# Reshaping a nanobody interface with DNA-deoxyinosine glycosylase

The starting design was a 121-residue nanobody set against a largely helical surface of DNA-deoxyinosine glycosylase from Bacillota. All structures and outcomes here were computed by a prediction model, not measured.

Target sequence: MNARHIKHPFPPVVDENCTILILGSVPSIKSVEQNFYYGHPQNRFWKVLSALYGEDFVSKDKEEKRKLLLAHHVALYDSVEECDILGSSDAHISNVIPADIEGIIKGTKISKIFCNGATSLKYFEKYHKNLTATLLPSTSPANASWTLDKLIESWKIILK

Starting nanobody: EVQLVESGGGLVQPGGSLRLSCAASGRTSGTITMGWFRQAPGKGRELVASIVVSRGLTYYPDSVEGRFTISRDNAKRMVYLQMNSLRAEDTAVYYCAALVMLSEDRYKKYWGQGTQVTVSS

This is the structural model for those sequences.
Amino acid sequence: MNARHIKHPFPPVVDENCTILILGSVPSIKSVEQNFYYGHPQNRFWKVLSALYGEDFVSKDKEEKRKLLLAHHVALYDSVEECDILGSSDAHISNVIPADIEGIIKGTKISKIFCNGATSLKYFEKYHKNLTATLLPSTSPANASWTLDKLIESWKIILK
Amino acid sequence: EVQLVESGGGLVQPGGSLRLSCAASGRTSGTITMGWFRQAPGKGRELVASIVVSRGLTYYPDSVEGRFTISRDNAKRMVYLQMNSLRAEDTAVYYCAALVMLSEDRYKKYWGQGTQVTVSS
């Protein structure tokens, strides 16, 4: 049985003026390699945000992306802080330490939490019974039936 | 290269209306989103209206929703902002912007020069 330990390798994007929080599940291998969120080139997250905010996130480096997110009062993190992954599939996660979502939102203006994909929502709901989040269709390339236009249409609720 | 030129700004009394126009020229294929931003003195630029070209999806922040309407005329390569029920806090320089996909992994945002809107009695 091959288990790999994952601990979230970079801090949340957040400041006191953030109004929403968007959560993934665990950082992908590409995100860990790039030390920033949604690093897989086929992930549509940055294209979706670019379209919705009319901002060029796609061409920016991580520091510029962080600045743009905060300028729009958008916080980012993941639902899982630390875990073991069995085999090659994220479907077999064990020994989960949940992210301190309550700590992240404390002292901010965050009033809405969104989960990018069902796995994010699963772990959010398991560990944060006193908070609610809205499920969004996953921007992951694995969610191939959701075209960019469909994602933009569903994700528009983050602007309200 | 995309060039954006705004017009229609001016002085208006509270409760009045203005219509801003934005003429787009150059290589406008690949445009994803058109929008209007504004910048009041001492503040950063803020989005006040956007339209996603492919589906006509519009967005307005709460501060202008119900009062401002963005629209687009593809044949004329024009984007408009209809501003109704104007208030003193709407005073700002208004900028047209276009987000253009140059390639699958390269986007660029273009700005107009801005047009002044002043709401004053």
């Amino acid at each position: 049985m091959n288990a790999r330990h994952i601990k979230h390798p970079f801090p949340p994007v957040v400041d006191e003026n953030c109004t929403i929080l968007i959560l993934g599940s665990v950082p992908s291998i590409k995100s860990v390699e790039q030390n920033f969120y949604y690093g897989h080139p086929q992930n549509r997250f940055w294209k979706v945000l670019s379209a919705l905010y009319g901002e060029d996130f796609v061409s920016k480096d991580k520091e510029e992306k962080r600045k743009l997110l905060l300028a729009h009062h958008v916080a980012l993190y993941d639902s899982v802080e630390e875990c073991d992954i069995l085999g090659s599939s994220d479907a077999h996660i064990s020994n989960v330490i949940p992210a301190d979502i309550e700590g992240i939102i404390k002292g901010t203006k965050i009033s809405k939490i969104f989960c990018n994909g069902a796995t994010s929502l699963k772990y959010f709901e398991k560990y944060h019974k006193n908070l609610t989040a809205t499920l969004l269709p996953s921007t992951s390339p694995a969610n191939a039936s959701w075209t960019l236009d469909k994602l933009i249409e569903s994700w528009k609720i983050i602007l309200k | 290269e995309v060039q954006l030129v705004e017009s229609g700004g001016g002085l208006v009394q509270p409760g009045g209306s203005l219509r801003l126009s934005c003429a787009a020229s150059g290589r406008t294929s690949g445009t994803i989103t058109m929008g209007w931003f504004r910048q009041a003195p001492g503040k950063g630029r803020e989005l006040v209206a956007s339209i996603v070209v492919s589906r006509g999806l519009t967005y307005y922040p709460d501060s202008v929703e119900g009062r401002f309407t963005i629209s687009r005329d593809n044949a004329k390569r024009m984007v408009y902002l209809q501003m109704n029920s104007l208030r003193a806090e709407d005073t700002a320089v208004y900028y047209c912007a276009a987000l253009v996909m140059l390639s699958e992994d390269r986007y660029k945002k273009y700005w107009g020069q801005g047009t002044q809107v002043t709401v004053s009695s």

Residues are numbered sequentially along each chain, without an antibody numbering scheme. The binder's CDR1 lay against target Ala51 and Gly54, while CDR2 reached target Asp149, Ile152, Lys156 and Leu159. CDR3 covered target Lys47, Ser50 and the loop from Gly54 to Ser59. Each round mutated the parent sequence, meaning the best design up to that point.

## CDR2 and CDR3 at either side of the site

Round 1 introduced p.Ser54Ala, and the model expected greatly diminished binding. The binder's CDR2 serine had hydrogen-bonded to target Asp149. Alanine lacks the hydroxyl for that bond, a plausible cause, although the variant could not be placed reliably on the target.

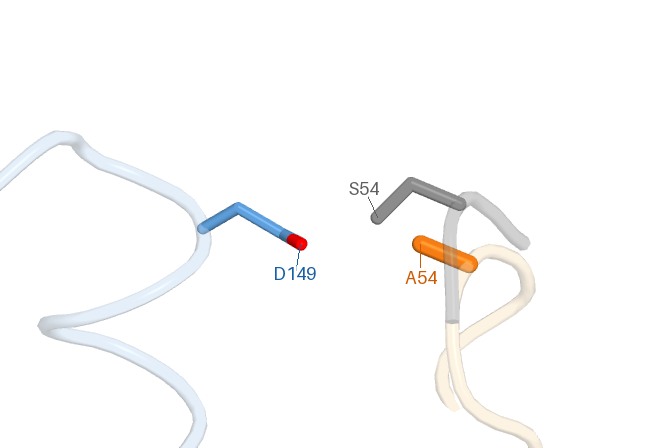
The mutation p.Ser54Ala beside target Asp149, with the old side chain gray, the new one orange and target residues blue. Each close-up shows one of several predicted models, with close polar atoms joined by dashes; a bond that most other predictions lack is treated as absent in the text.

In round 2, the binder carrying p.Thr33Ser/p.Ser50Asp/p.Ser54Ala/p.Tyr107Leu computationally bound far less well than the parent sequence. Its position was uncertain. The changes affected binder Thr33, which bonded to the target Ala51 backbone, and Tyr107, which rested on the target loop. The set also included p.Ser54Ala, which might alone have explained the decline.

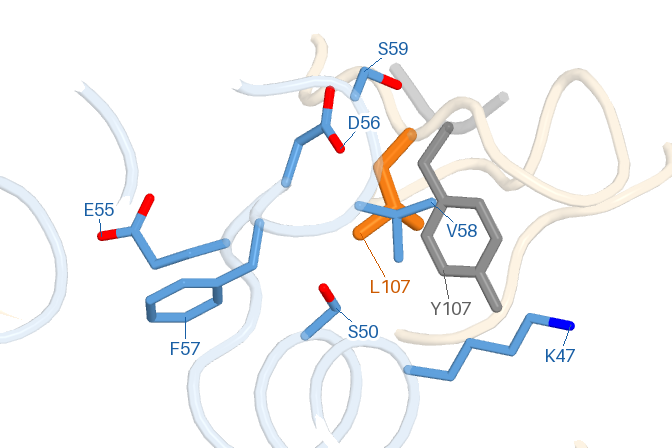
The mutation p.Tyr107Leu, overlaid on the parent's pose, near target Ser50, Asp56, Val58 and Ser59.

For this binder, p.Tyr107His in round 3 was predicted to hinder binding severely. The CDR3 tyrosine had packed against target Ser50, Asp56 and Val58, with a backbone hydrogen bond to Ser59. The smaller, more polar histidine may have suited that patch poorly, but no dependable structure emerged.

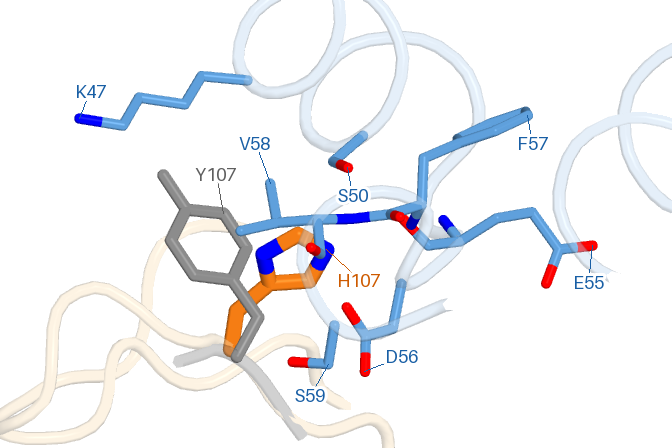
The mutation p.Tyr107His, overlaid on the parent's pose, near target Ser50, Asp56, Val58 and Ser59.

Given p.Leu57Ile in round 4, the model expected improved binding. The binder's CDR2 leucine had lain against target Ile152 and Lys156; isoleucine kept both contacts and added Glu153. Branching nearer the backbone may have fitted this helix better while preserving nonpolar character. The mutation was carried forward.

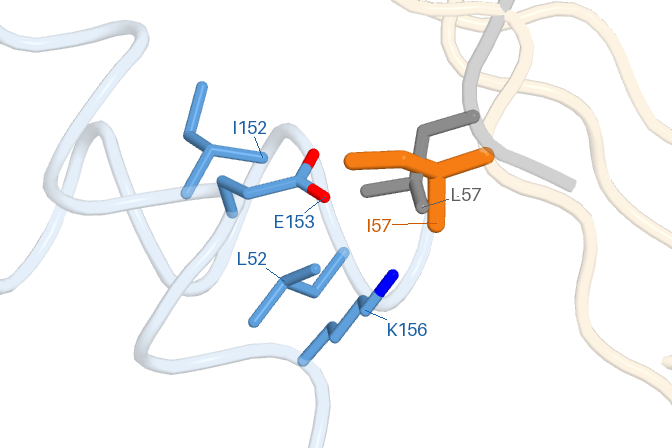
The mutation p.Leu57Ile beside target Ile152, Glu153 and Lys156.

Round 5 tested p.Tyr107Leu alone, and computationally it bound favorably compared with the parent sequence. Of tyrosine's partners, leucine retained only target Val58. Elsewhere, binder Ser50 gained a hydrogen bond to the target Leu52 backbone, and binder Tyr59 met target Tyr53. Binder Ile57 lost target Glu153, and binder Glu104 lost its salt bridge to target Lys47. The benefit may therefore have come from the whole interface resettling. Leu107 joined Ile57 in the parent sequence.

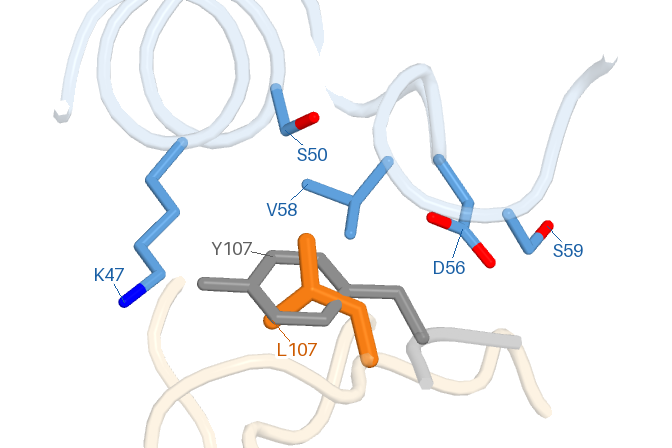
The mutation p.Tyr107Leu near target Ser50, Asp56, Val58 and Ser59.

## The rim and the CDR2 face

In round 6, p.Met101Leu was predicted to be roughly binding-neutral. Both nonpolar side chains merely grazed target Lys47 and Leu148 from CDR3. Binder Ile57 and Tyr59 picked up target Leu52 and His72 respectively, while binder Ser50 lost its hydrogen bond, changes that perhaps balanced out. Met101 stayed.

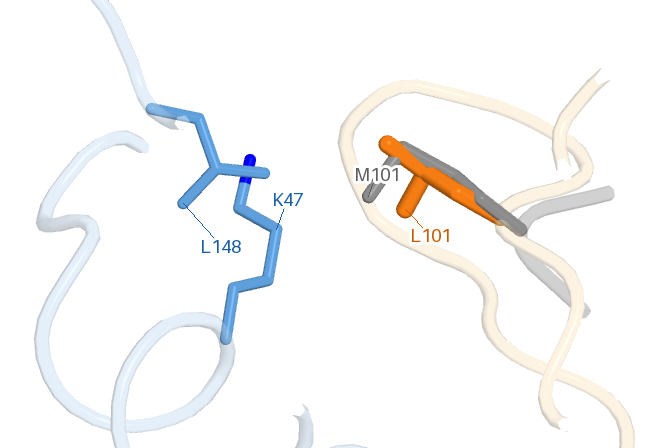
The mutation p.Met101Leu near target Lys47 and Leu148.

Given p.Ile32Ala/p.Val52Leu/p.Arg55Thr/p.Tyr59Thr in round 7, the model expected much weaker binding. In the parent, binder Ile32 touched target Ala51, Val52 touched Ile152, Arg55 paired with Asp149, and Tyr59 lay against Tyr53 and Leu159. Shortening side chains and removing a charge could have undermined these contacts, but the complex was too uncertain to interpret and no mutation was isolated.

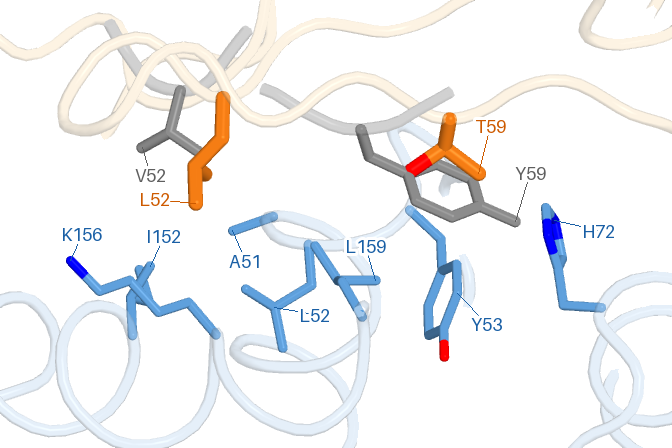
The mutations p.Tyr59Thr and p.Val52Leu near target Tyr53, Ile152 and Leu159.

With p.Ser54Ile in round 8, the computed binding compared unfavorably with that of the parent sequence. Isoleucine only brushed target Asp149, where the binder's serine had formed a hydrogen bond. As with alanine, the polar contact appeared to be lost without compensation in this background.

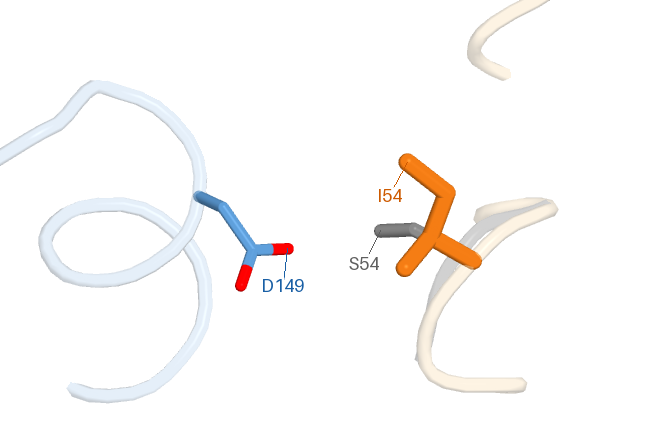
The mutation p.Ser54Ile beside target Asp149.

For this binder, p.Thr58Ile in round 9 had little predicted effect. Either CDR2 side chain only skimmed target Leu159, so exchanging a hydroxyl for more hydrocarbon probably buried little new surface. Thr58 was retained.

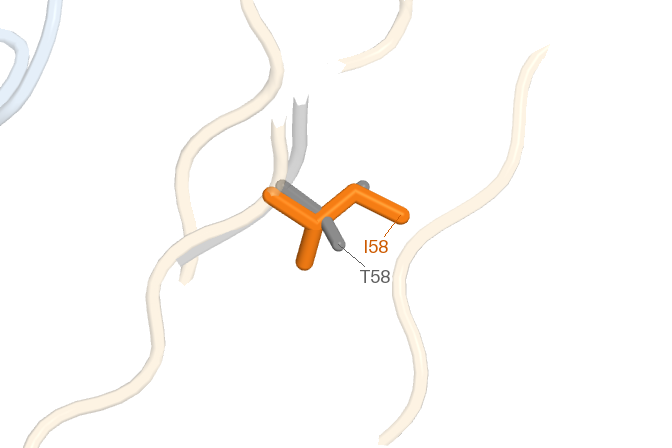
The mutation p.Thr58Ile, with no target residue close enough to be drawn.

## Packing across the loops

Given p.Thr58Tyr/p.Leu99Tyr/p.Met101Glu/p.Leu107His in round 10, the model expected sharply reduced binding. No convincing arrangement was found. Binder Leu99 had nestled against target Ser50, Glu55 and Asp56, where tyrosine might have been too bulky. Histidine also replaced the leucine touching target Val58, echoing round 3, though the individual effects could not be separated.

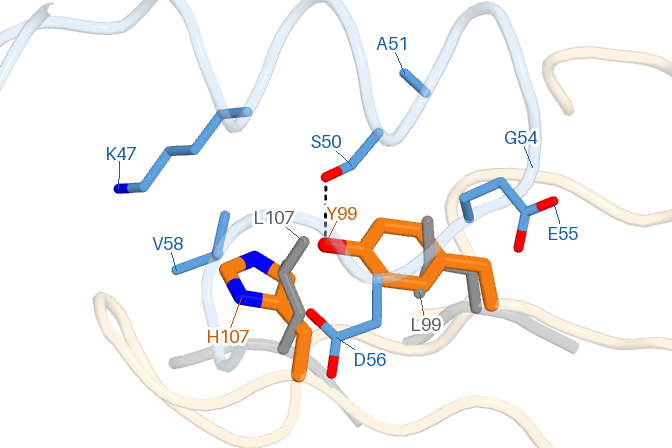
The mutations p.Leu99Tyr and p.Leu107His near target Ser50, Glu55, Asp56 and Val58.

In round 11, p.Ile32Val/p.Leu99Ile/p.Asp105Ser/p.Leu107Tyr computationally bound far worse than the parent sequence. The mutations reshaped the binder's packing against target Ala51 and the Glu55 to Val58 stretch, and removed a peripheral charge near target Lys47. Several were chemically conservative, yet the model could not settle on a placement, leaving the cause unresolved.

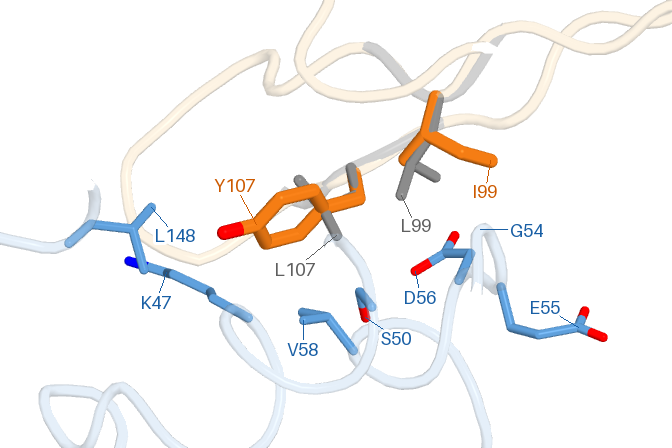
The mutations p.Leu107Tyr and p.Leu99Ile, overlaid on the parent's pose, near target Ser50, Glu55, Asp56 and Val58.

For this binder, p.Val52Ile in round 12 was predicted to hinder binding greatly. The longer CDR2 side chain kept target Ile152 and reached target Leu52. However, binder Ser50 lost its hydrogen bond, binder Ile57 left target Ile152, and binder Tyr59 left target Tyr53. One extra carbon in a snug space may have pushed its neighbours away.

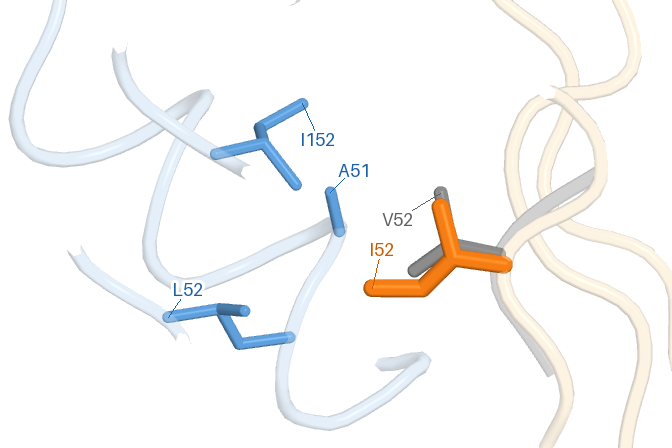
The mutation p.Val52Ile beside target Ala51, Leu52 and Ile152.

## Polar contacts and their neighbours

Given p.Thr33Gly/p.Ser50Met/p.Ser54Asp/p.Leu99Lys in round 13, the model expected far poorer binding. Three mutations replaced binder residues that had hydrogen-bonded to target Ala51, Leu52 and Asp149, and the fourth put a charge at a packing position. Binder Asp54 might also have repelled target Asp149, but no trustworthy structure was available to check this.

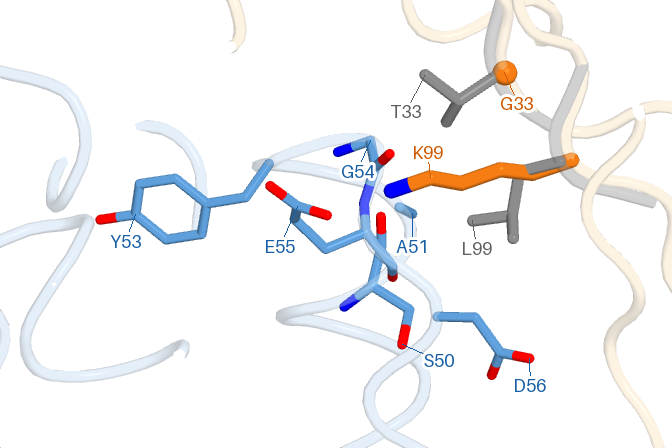
The mutations p.Leu99Lys and p.Thr33Gly, overlaid on the parent's pose, near target Ala51, Gly54, Glu55 and Asp56.

In round 14, the binder carrying p.Ser50His/p.Ile57Asp/p.Glu104Tyr/p.Leu107Tyr computationally fell far behind the parent sequence. Its orientation was unresolved. Aspartate at binder position 57 would be an awkward partner for nonpolar target Ile152, and histidine might have crowded target Leu52. Binder Glu104, which had made a backbone hydrogen bond with target Lys47, also changed, so no single cause stood out.

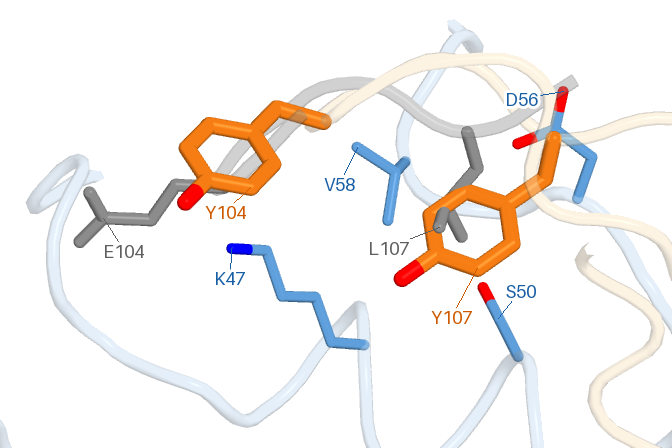
The mutations p.Leu107Tyr and p.Glu104Tyr near target Lys47, Ser50, Asp56 and Val58.

For this binder, p.Thr33Trp/p.Ser54Ile/p.Gly56Asp/p.Leu107Tyr in round 15 was predicted to help binding, and all four mutations were kept. Binder Trp33 traded the hydrogen bond with target Ala51 for packing on Tyr53 and Gly54. Binder Ile54 now lay against target Asp149 and Ile152, while binder Asp56, like the glycine before it, made no lasting contact. Tyr107 recovered its original partners.

Around them, binder Val52 shifted from target Ile152 to Ala51 and Leu52, and binder Glu104 regained its salt bridge. Binder Ser50 lost its hydrogen bond, and binder Arg55 parted from target Asp149. Because Ile54 alone had been unfavorable and Leu107 had earlier outperformed tyrosine, the gain probably depended on context and could not be credited to one mutation.

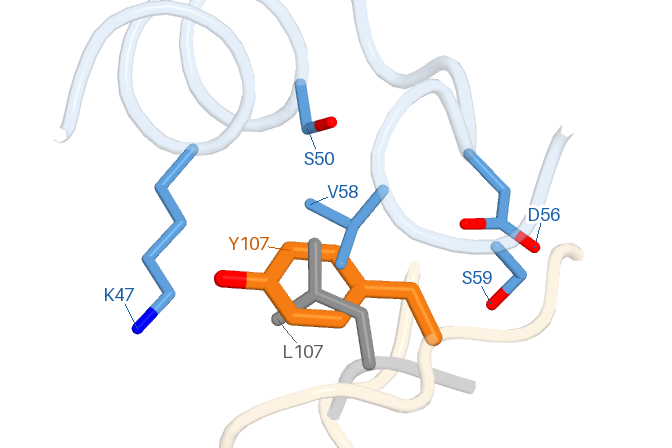
The mutation p.Leu107Tyr near target Ser50, Asp56, Val58 and Ser59.

## The whole interface

The round 15 design was the best overall, with a confidently modelled interface and predicted binding far better than at the start. Its net changes were p.Thr33Trp/p.Ser54Ile/p.Gly56Asp/p.Leu57Ile.

Final nanobody: EVQLVESGGGLVQPGGSLRLSCAASGRTSGTIWMGWFRQAPGKGRELVASIVVIRDITYYPDSVEGRFTISRDNAKRMVYLQMNSLRAEDTAVYYCAALVMLSEDRYKKYWGQGTQVTVSS

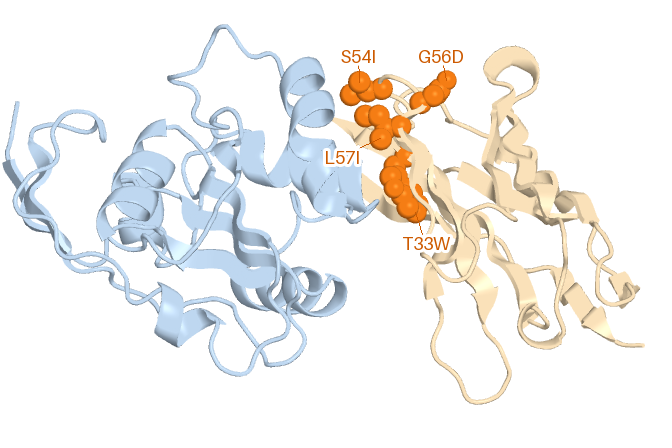
The final complex, with the target pale blue, the binder pale orange and side chains differing from the start as orange spheres.

The predictions favored broad packing supported by a few charge pairs. In CDR1, binder Ile32 covered target Ala51, and the large aromatic Trp33 covered target Tyr53 and Gly54. In CDR2, they favored a compact Val52, with Ile57 against target Lys156, Tyr59 against target Leu159 and a positive Arg55 pairing with target Glu153. Binder position 54 suited serine bonded to target Asp149 in earlier backgrounds, and isoleucine only alongside other changes.

In CDR3, the predictions favored Leu99 and either tyrosine or leucine at 107, depending on context, against the target loop. Binder Glu104 and Lys109 supplied opposite charges for target Lys47 and Glu55. Binder positions 58 and 101 each tolerated a nonpolar swap without gain.

The predictions argued against enlarging binder Val52, placing histidine at 107, or removing the hydroxyl at 54 with nothing to compensate. Charges at packing positions 57 and 99 also looked risky, though they were tested only in combinations.